User: The target is a DUF1292 domain-containing protein from Clostridiaceae.

Target sequence: MEKTINVLDEKGNPIQLDIIDVLNVENNQYVIVGAQNSDEAYAYRAIPKGKEVEYVSIGEGAEFNKVLNAYNEKHKDEE

Starting binder: SRFRELLKKENGYPERVDEEFDVPLSEFDELVRRYGEEEAREIIKDEARSKARERGLRPMLINIRIRREGDKLNVHIAGLFYKVKEENQ

Predicted structure:
Amino acid sequence: MEKTINVLDEKGNPIQLDIIDVLNVENNQYVIVGAQNSDEAYAYRAIPKGKEVEYVSIGEGAEFNKVLNAYNEKHKDEE
Amino acid sequence: SRFRELLKKENGYPERVDEEFDVPLSEFDELVRRYGEEEAREIIKDEARSKARERGLRPMLINIRIRREGDKLNVHIAGLFYKVKEENQ
């Protein structure tokens, strides 16, 4: 099973991001990803395309807020 | 989880951020001339991160969007951050 995805940075260089978490929200699947040398994470929507998965950005609007809420709720009781 | 580990490591608590600021297009155009558009955009995004860091906020799950609005760039930083608790001196 893959534990990373590849995306292009703004310079067009491929970067490999680790999959930190997978969430299901309202019939959509999301991955939370981040670089090994950073505490910063990002969210992408995972869209199955046959044997492959396409990852698309979700912006900073309502969809992102739903993912933030799901991520926070999933992890608030981990003590 | 990475979420809880960061909070414990930094002795912090989570905080939601949804903030915007503008950058004059003249400033952005100068950055593009000097470094190219892609690097100029990264510099602007780093500015947004720096503003948050000055307030004791460290990113956990974020998005930063840059959008031209008239004669300015609107920079929107949003997400879940953790705030480091300051100790009394």

All structures and changes in binding here are predictions, not measurements.

What does E38Y+H76R do to the binder?

Reply: Predicted affinity increases, and this mutant becomes the parent. On the binder's third strand, R76 forms a salt bridge with target E60, which histidine only rested against. In the third helix, Y38 gives up the contact with target E10, and binder E42 no longer crowds that acid. Better charge matching probably helps, though neither mutation is tested alone.

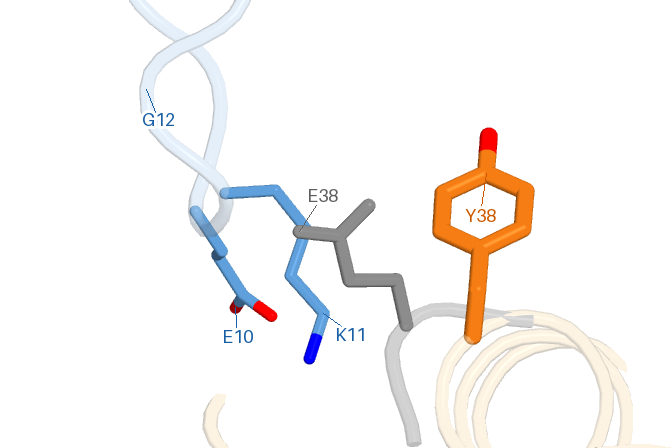
E38Y near target E10 and K11, with the old side chain gray, the new one orange and target residues blue. Here and below, any dashes link polar atoms that lie close in one sampled model; a bond that most other predictions lack is treated as absent in the text.

User: What about R2L?

Reply: It is predicted to be deleterious, so the parent stays. R2, in the binder's first helix, lies against target I20 and hydrogen bonds to the backbone of target S38. Leucine keeps neither contact, which suggests that the site needs arginine's reach and polar tip.

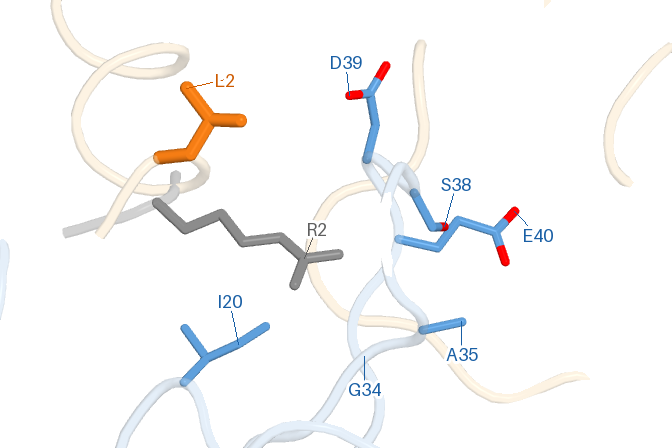
R2L with target I20, G34 and S38.

User: And S1D+F3L?

Reply: The pair is predicted to be beneficial and is carried forward. At the binder's N-terminus, D1 trades serine's hydrogen bond to target E78 for bonds to Y71 and H75, despite sitting near target D21. L3 keeps phenylalanine's contacts with target A41 and Y71, while binder R2 gains a salt bridge to target D18. The whole segment seems better seated, but the credit cannot be divided.

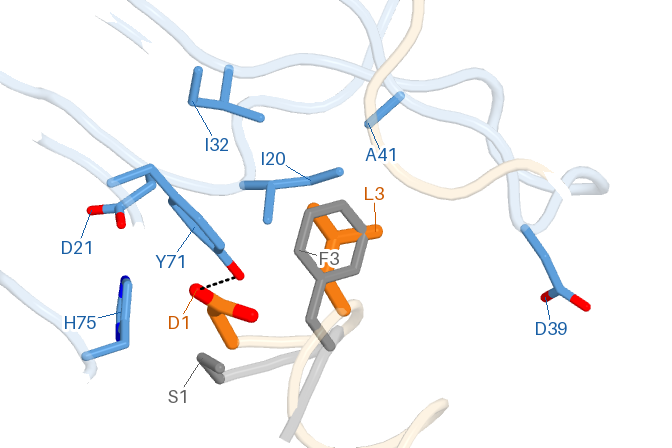
S1D+F3L with target I20, D21, A41, Y71 and H75.

User: How does G79M fare?

Reply: Predicted affinity decreases sharply, and the mutation is dropped. G79, on the binder's third strand, just grazes target F64 and L68. The mutant cannot be placed reliably on the target, perhaps because there is no room here for a large side chain.

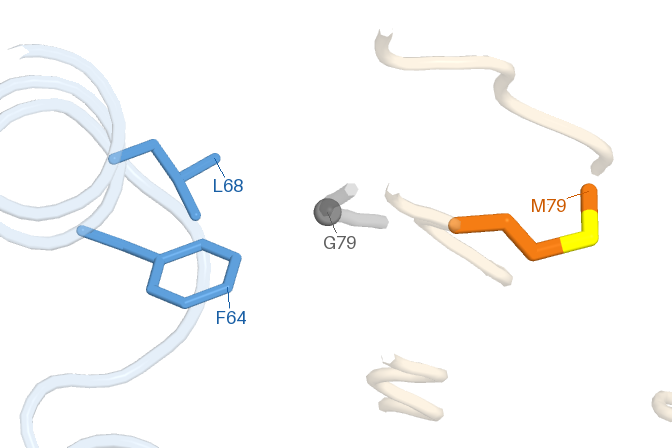
G79M laid onto the parent's pose, beside target F64 and L68.

User: What happens with R2F+R65M?

Reply: This is predicted to be strongly deleterious, so both arginines stay. In the parent, R2 pairs with target D18, and R65 on the second strand pairs with target E60. Neither replacement can form a salt bridge, which may explain why no dependable complex emerges.

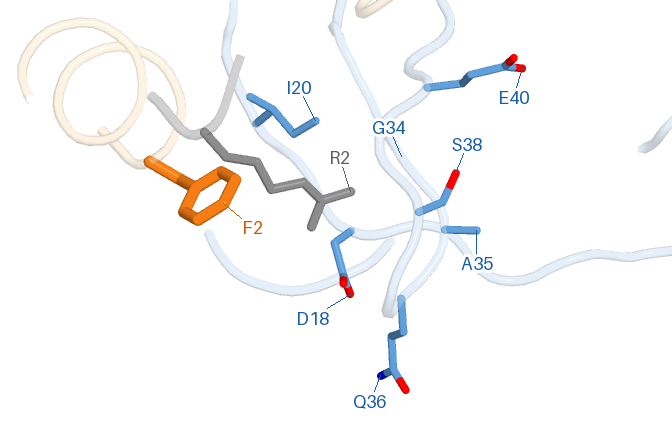
R2F with target D18, I20, G34 and A35.

User: Does R4M change anything?

Reply: It is predicted to be about neutral, and the parent keeps R4. Methionine preserves this first-helix position's contacts with target Y71 and H75 and adds one with E78. A long side chain may matter more here than a charge.

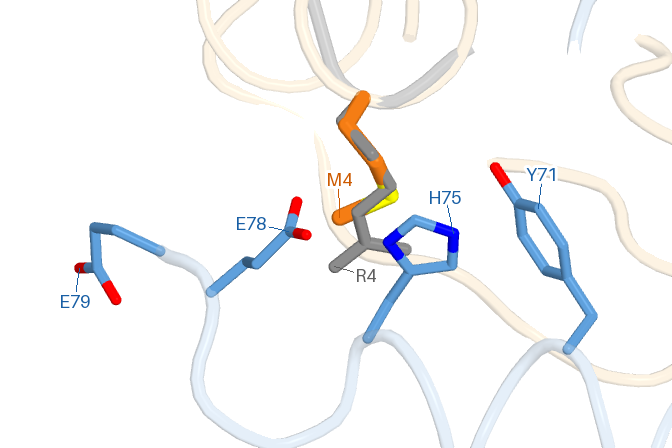
R4M with target Y71, H75 and E78.

User: What about R4Q+L61D?

Reply: Predicted affinity decreases greatly, leaving the parent unchanged. Binder L61, on the second strand, nestles among target I32, A41, Y42 and L68, and the mutant has no trustworthy bound structure. Burying a charge in that hydrophobic pocket is the likely problem, although R4Q may also disturb the contacts with target Y71 and H75.

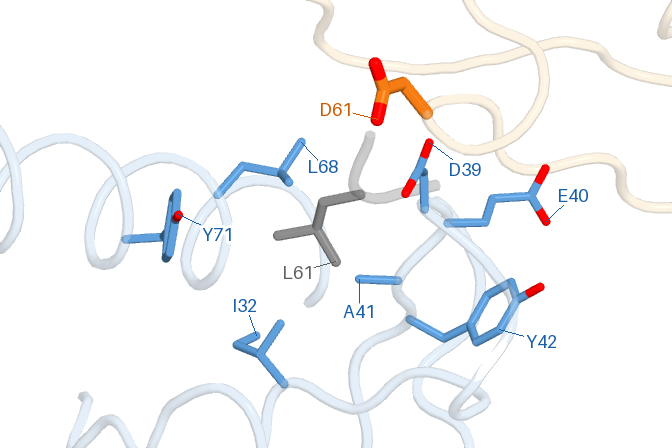
L61D laid onto the parent's pose, among target I32, A41, Y42 and L68.

User: And L6M+L80F?

Reply: A large decrease in predicted affinity rules this mutant out. In the parent, first-helix L6 touches target D39, and third-strand L80 leans on target L68 and Y71. A rigid ring may fit poorly at position 80, but the mutant's placement is too uncertain to blame either mutation.

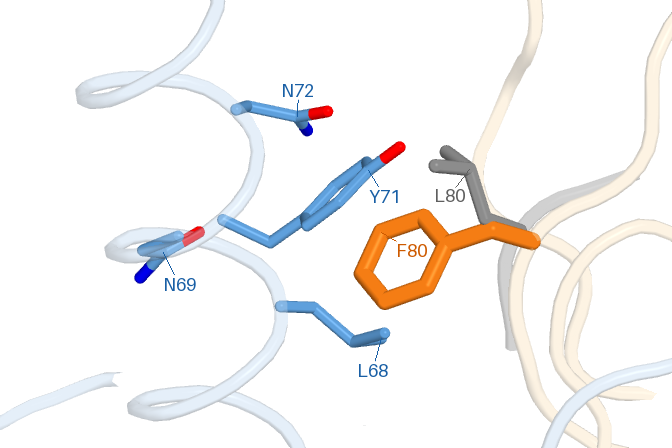
L80F laid onto the parent's pose, near target L68, Y71 and N72.

User: How does E39Y+L61M do?

Reply: It is predicted to be highly deleterious and is not kept. Binder E39, in the third helix, has no stable target contact, so suspicion falls on putting flexible methionine into the pocket that L61 fills. With two mutations and no reliable complex, that remains an inference.

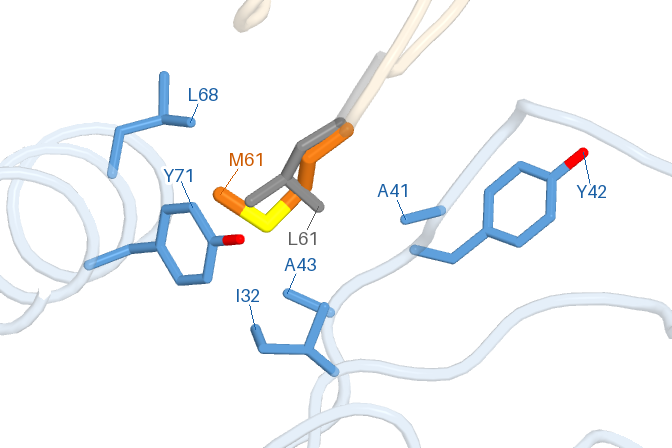
L61M with target I32, A41, Y42 and L68.

User: What about L61I?

Reply: Predicted affinity increases, and I61 joins the parent. Isoleucine retains leucine's contacts with target I32, A41, Y42 and L68 and also reaches Y71. It is equally hydrophobic but branches closer to the backbone, a shape that suits strands and apparently fits this pocket better.

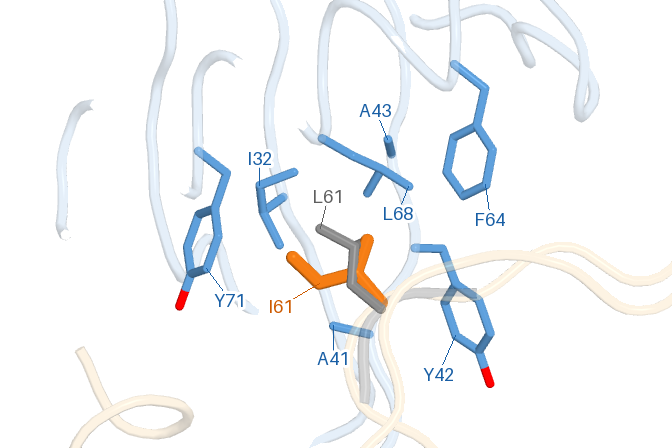
L61I with target I32, A41, Y42, L68 and Y71.

User: And I61Y?

Reply: Here predicted affinity decreases steeply, so I61 stays. Isoleucine's pocket contacts give way to an uncertain binding mode. Tyrosine is probably too bulky, and its hydroxyl may be costly to bury.

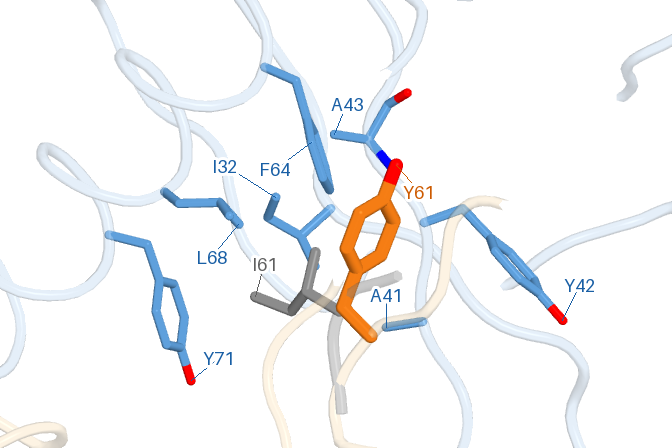
I61Y laid onto the parent's pose, among target I32, Y42, F64 and L68.

User: What does L6I+I61M do?

Reply: The mutant is predicted to be strongly deleterious and is set aside. Binder I6 still touches target D39, while M61 keeps most of the pocket but loses target Y42. Binder L80 also loses target N72. These small shifts hardly explain so large a drop, though both mutants carrying M61 fare badly.

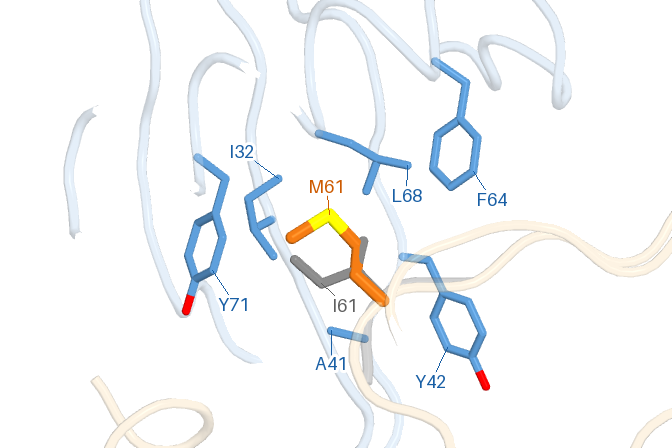
I61M with target I32, A41, Y42, L68 and Y71.

User: How about I61F+G79Y?

Reply: Predicted affinity decreases sharply, and the parent stands. Binder I61 and G79 both adjoin target L68, so two aromatic rings could overfill the same region. No credible complex is available to confirm this.

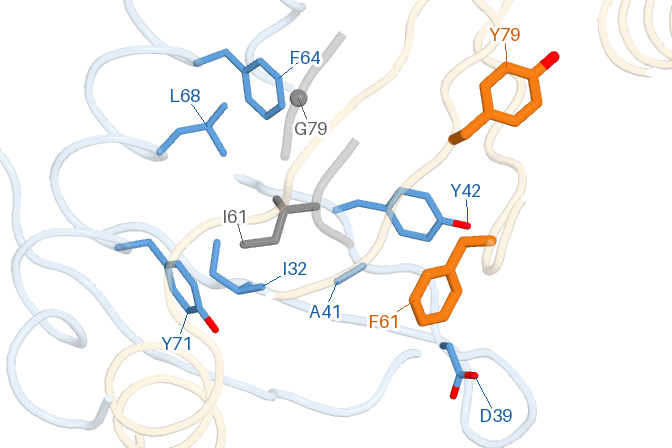
I61F+G79Y laid onto the parent's pose, near target I32, Y42, F64 and L68.

User: And D1I+Y38R?

Reply: This pair is predicted to be very deleterious, so neither mutation is kept. Binder I1 loses aspartate's hydrogen bonds to target Y71 and H75 and its contact with I20. Binder R38 leaves target K11 and only brushes N13. A loosened N-terminus is a plausible cause, but Y38R may contribute.

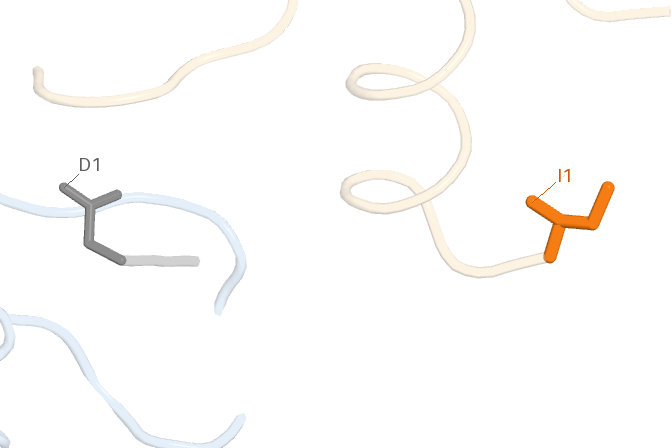
D1I with the parent laid onto the mutant's pose, and no target residue close enough to draw.

User: What happens with E19I+S50R?

Reply: Predicted affinity increases, making this the parent. Neither binder position, 19 on the first strand or 50 in the third helix, holds a target contact before or after. Elsewhere, binder Y82 gains a hydrogen bond to the backbone of target D39, while binder N63 loses one to target E60. The contacts do not clearly explain the gain, though a more positive binder may suit this acidic target.

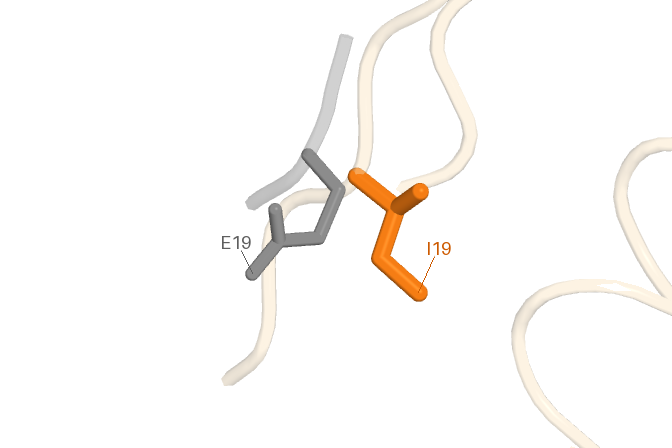
E19I, with no target residue close enough to draw.

User: What about L80W+Y82F?

Reply: It is predicted to be deleterious, and the parent is retained. On the binder's third strand, W80 keeps leucine's contacts with target L68 and N72 and adds a hydrogen bond to the L68 backbone. However, F82 lacks the hydroxyl that bonded to target D39, and binder I61 loses target A41. Either mutation could be responsible.

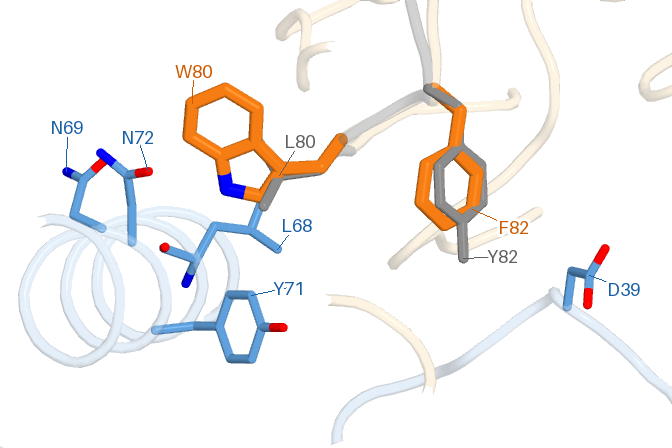
L80W+Y82F with target D39, L68 and N72.

User: Which design comes out best, and what does this target want from a binder?

Reply: The best carries S1D+F3L+E19I+E38Y+S50R+L61I+H76R, with a confidently modelled interface and a large increase in predicted affinity over the start.

Final binder: DRLRELLKKENGYPERVDIEFDVPLSEFDELVRRYGEYEAREIIKDEARRKARERGLRPMIINIRIRREGDKLNVRIAGLFYKVKEENQ

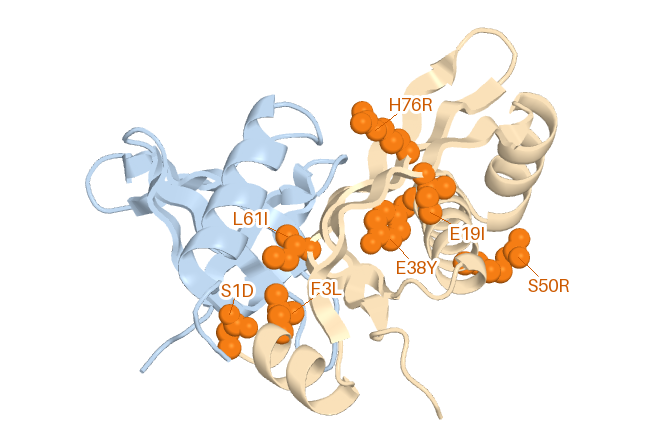
The final complex, with the target pale blue, the binder pale orange and side chains that differ from the start as orange spheres.

The predictions favor a binder strand that pairs with the backbone of target A41 through M60 and I62. Between them, position 61 needs a compact, branched hydrophobic side chain, with isoleucine best among those tried, facing target I32, A41, L68 and Y71. Nearby, they favor keeping binder G79 small, along with L80 and the hydrogen-bonding Y82.

Around that core, they favor positive binder residues opposite target acids: R2 with D18, R41 and K45 with E10, R49 with E40, R58 with D39, and R65 and R76 with E60. Binder position 1 appears to prefer a polar hydrogen-bonding residue, while position 4 accepts arginine or methionine.

The clearest things to avoid in the binder are tyrosine at 61, methionine at 79 and leucine in place of R2. Aspartate, methionine or phenylalanine at 61 and aromatic rings at 80 also look unfavorable, though that evidence comes only from paired mutations.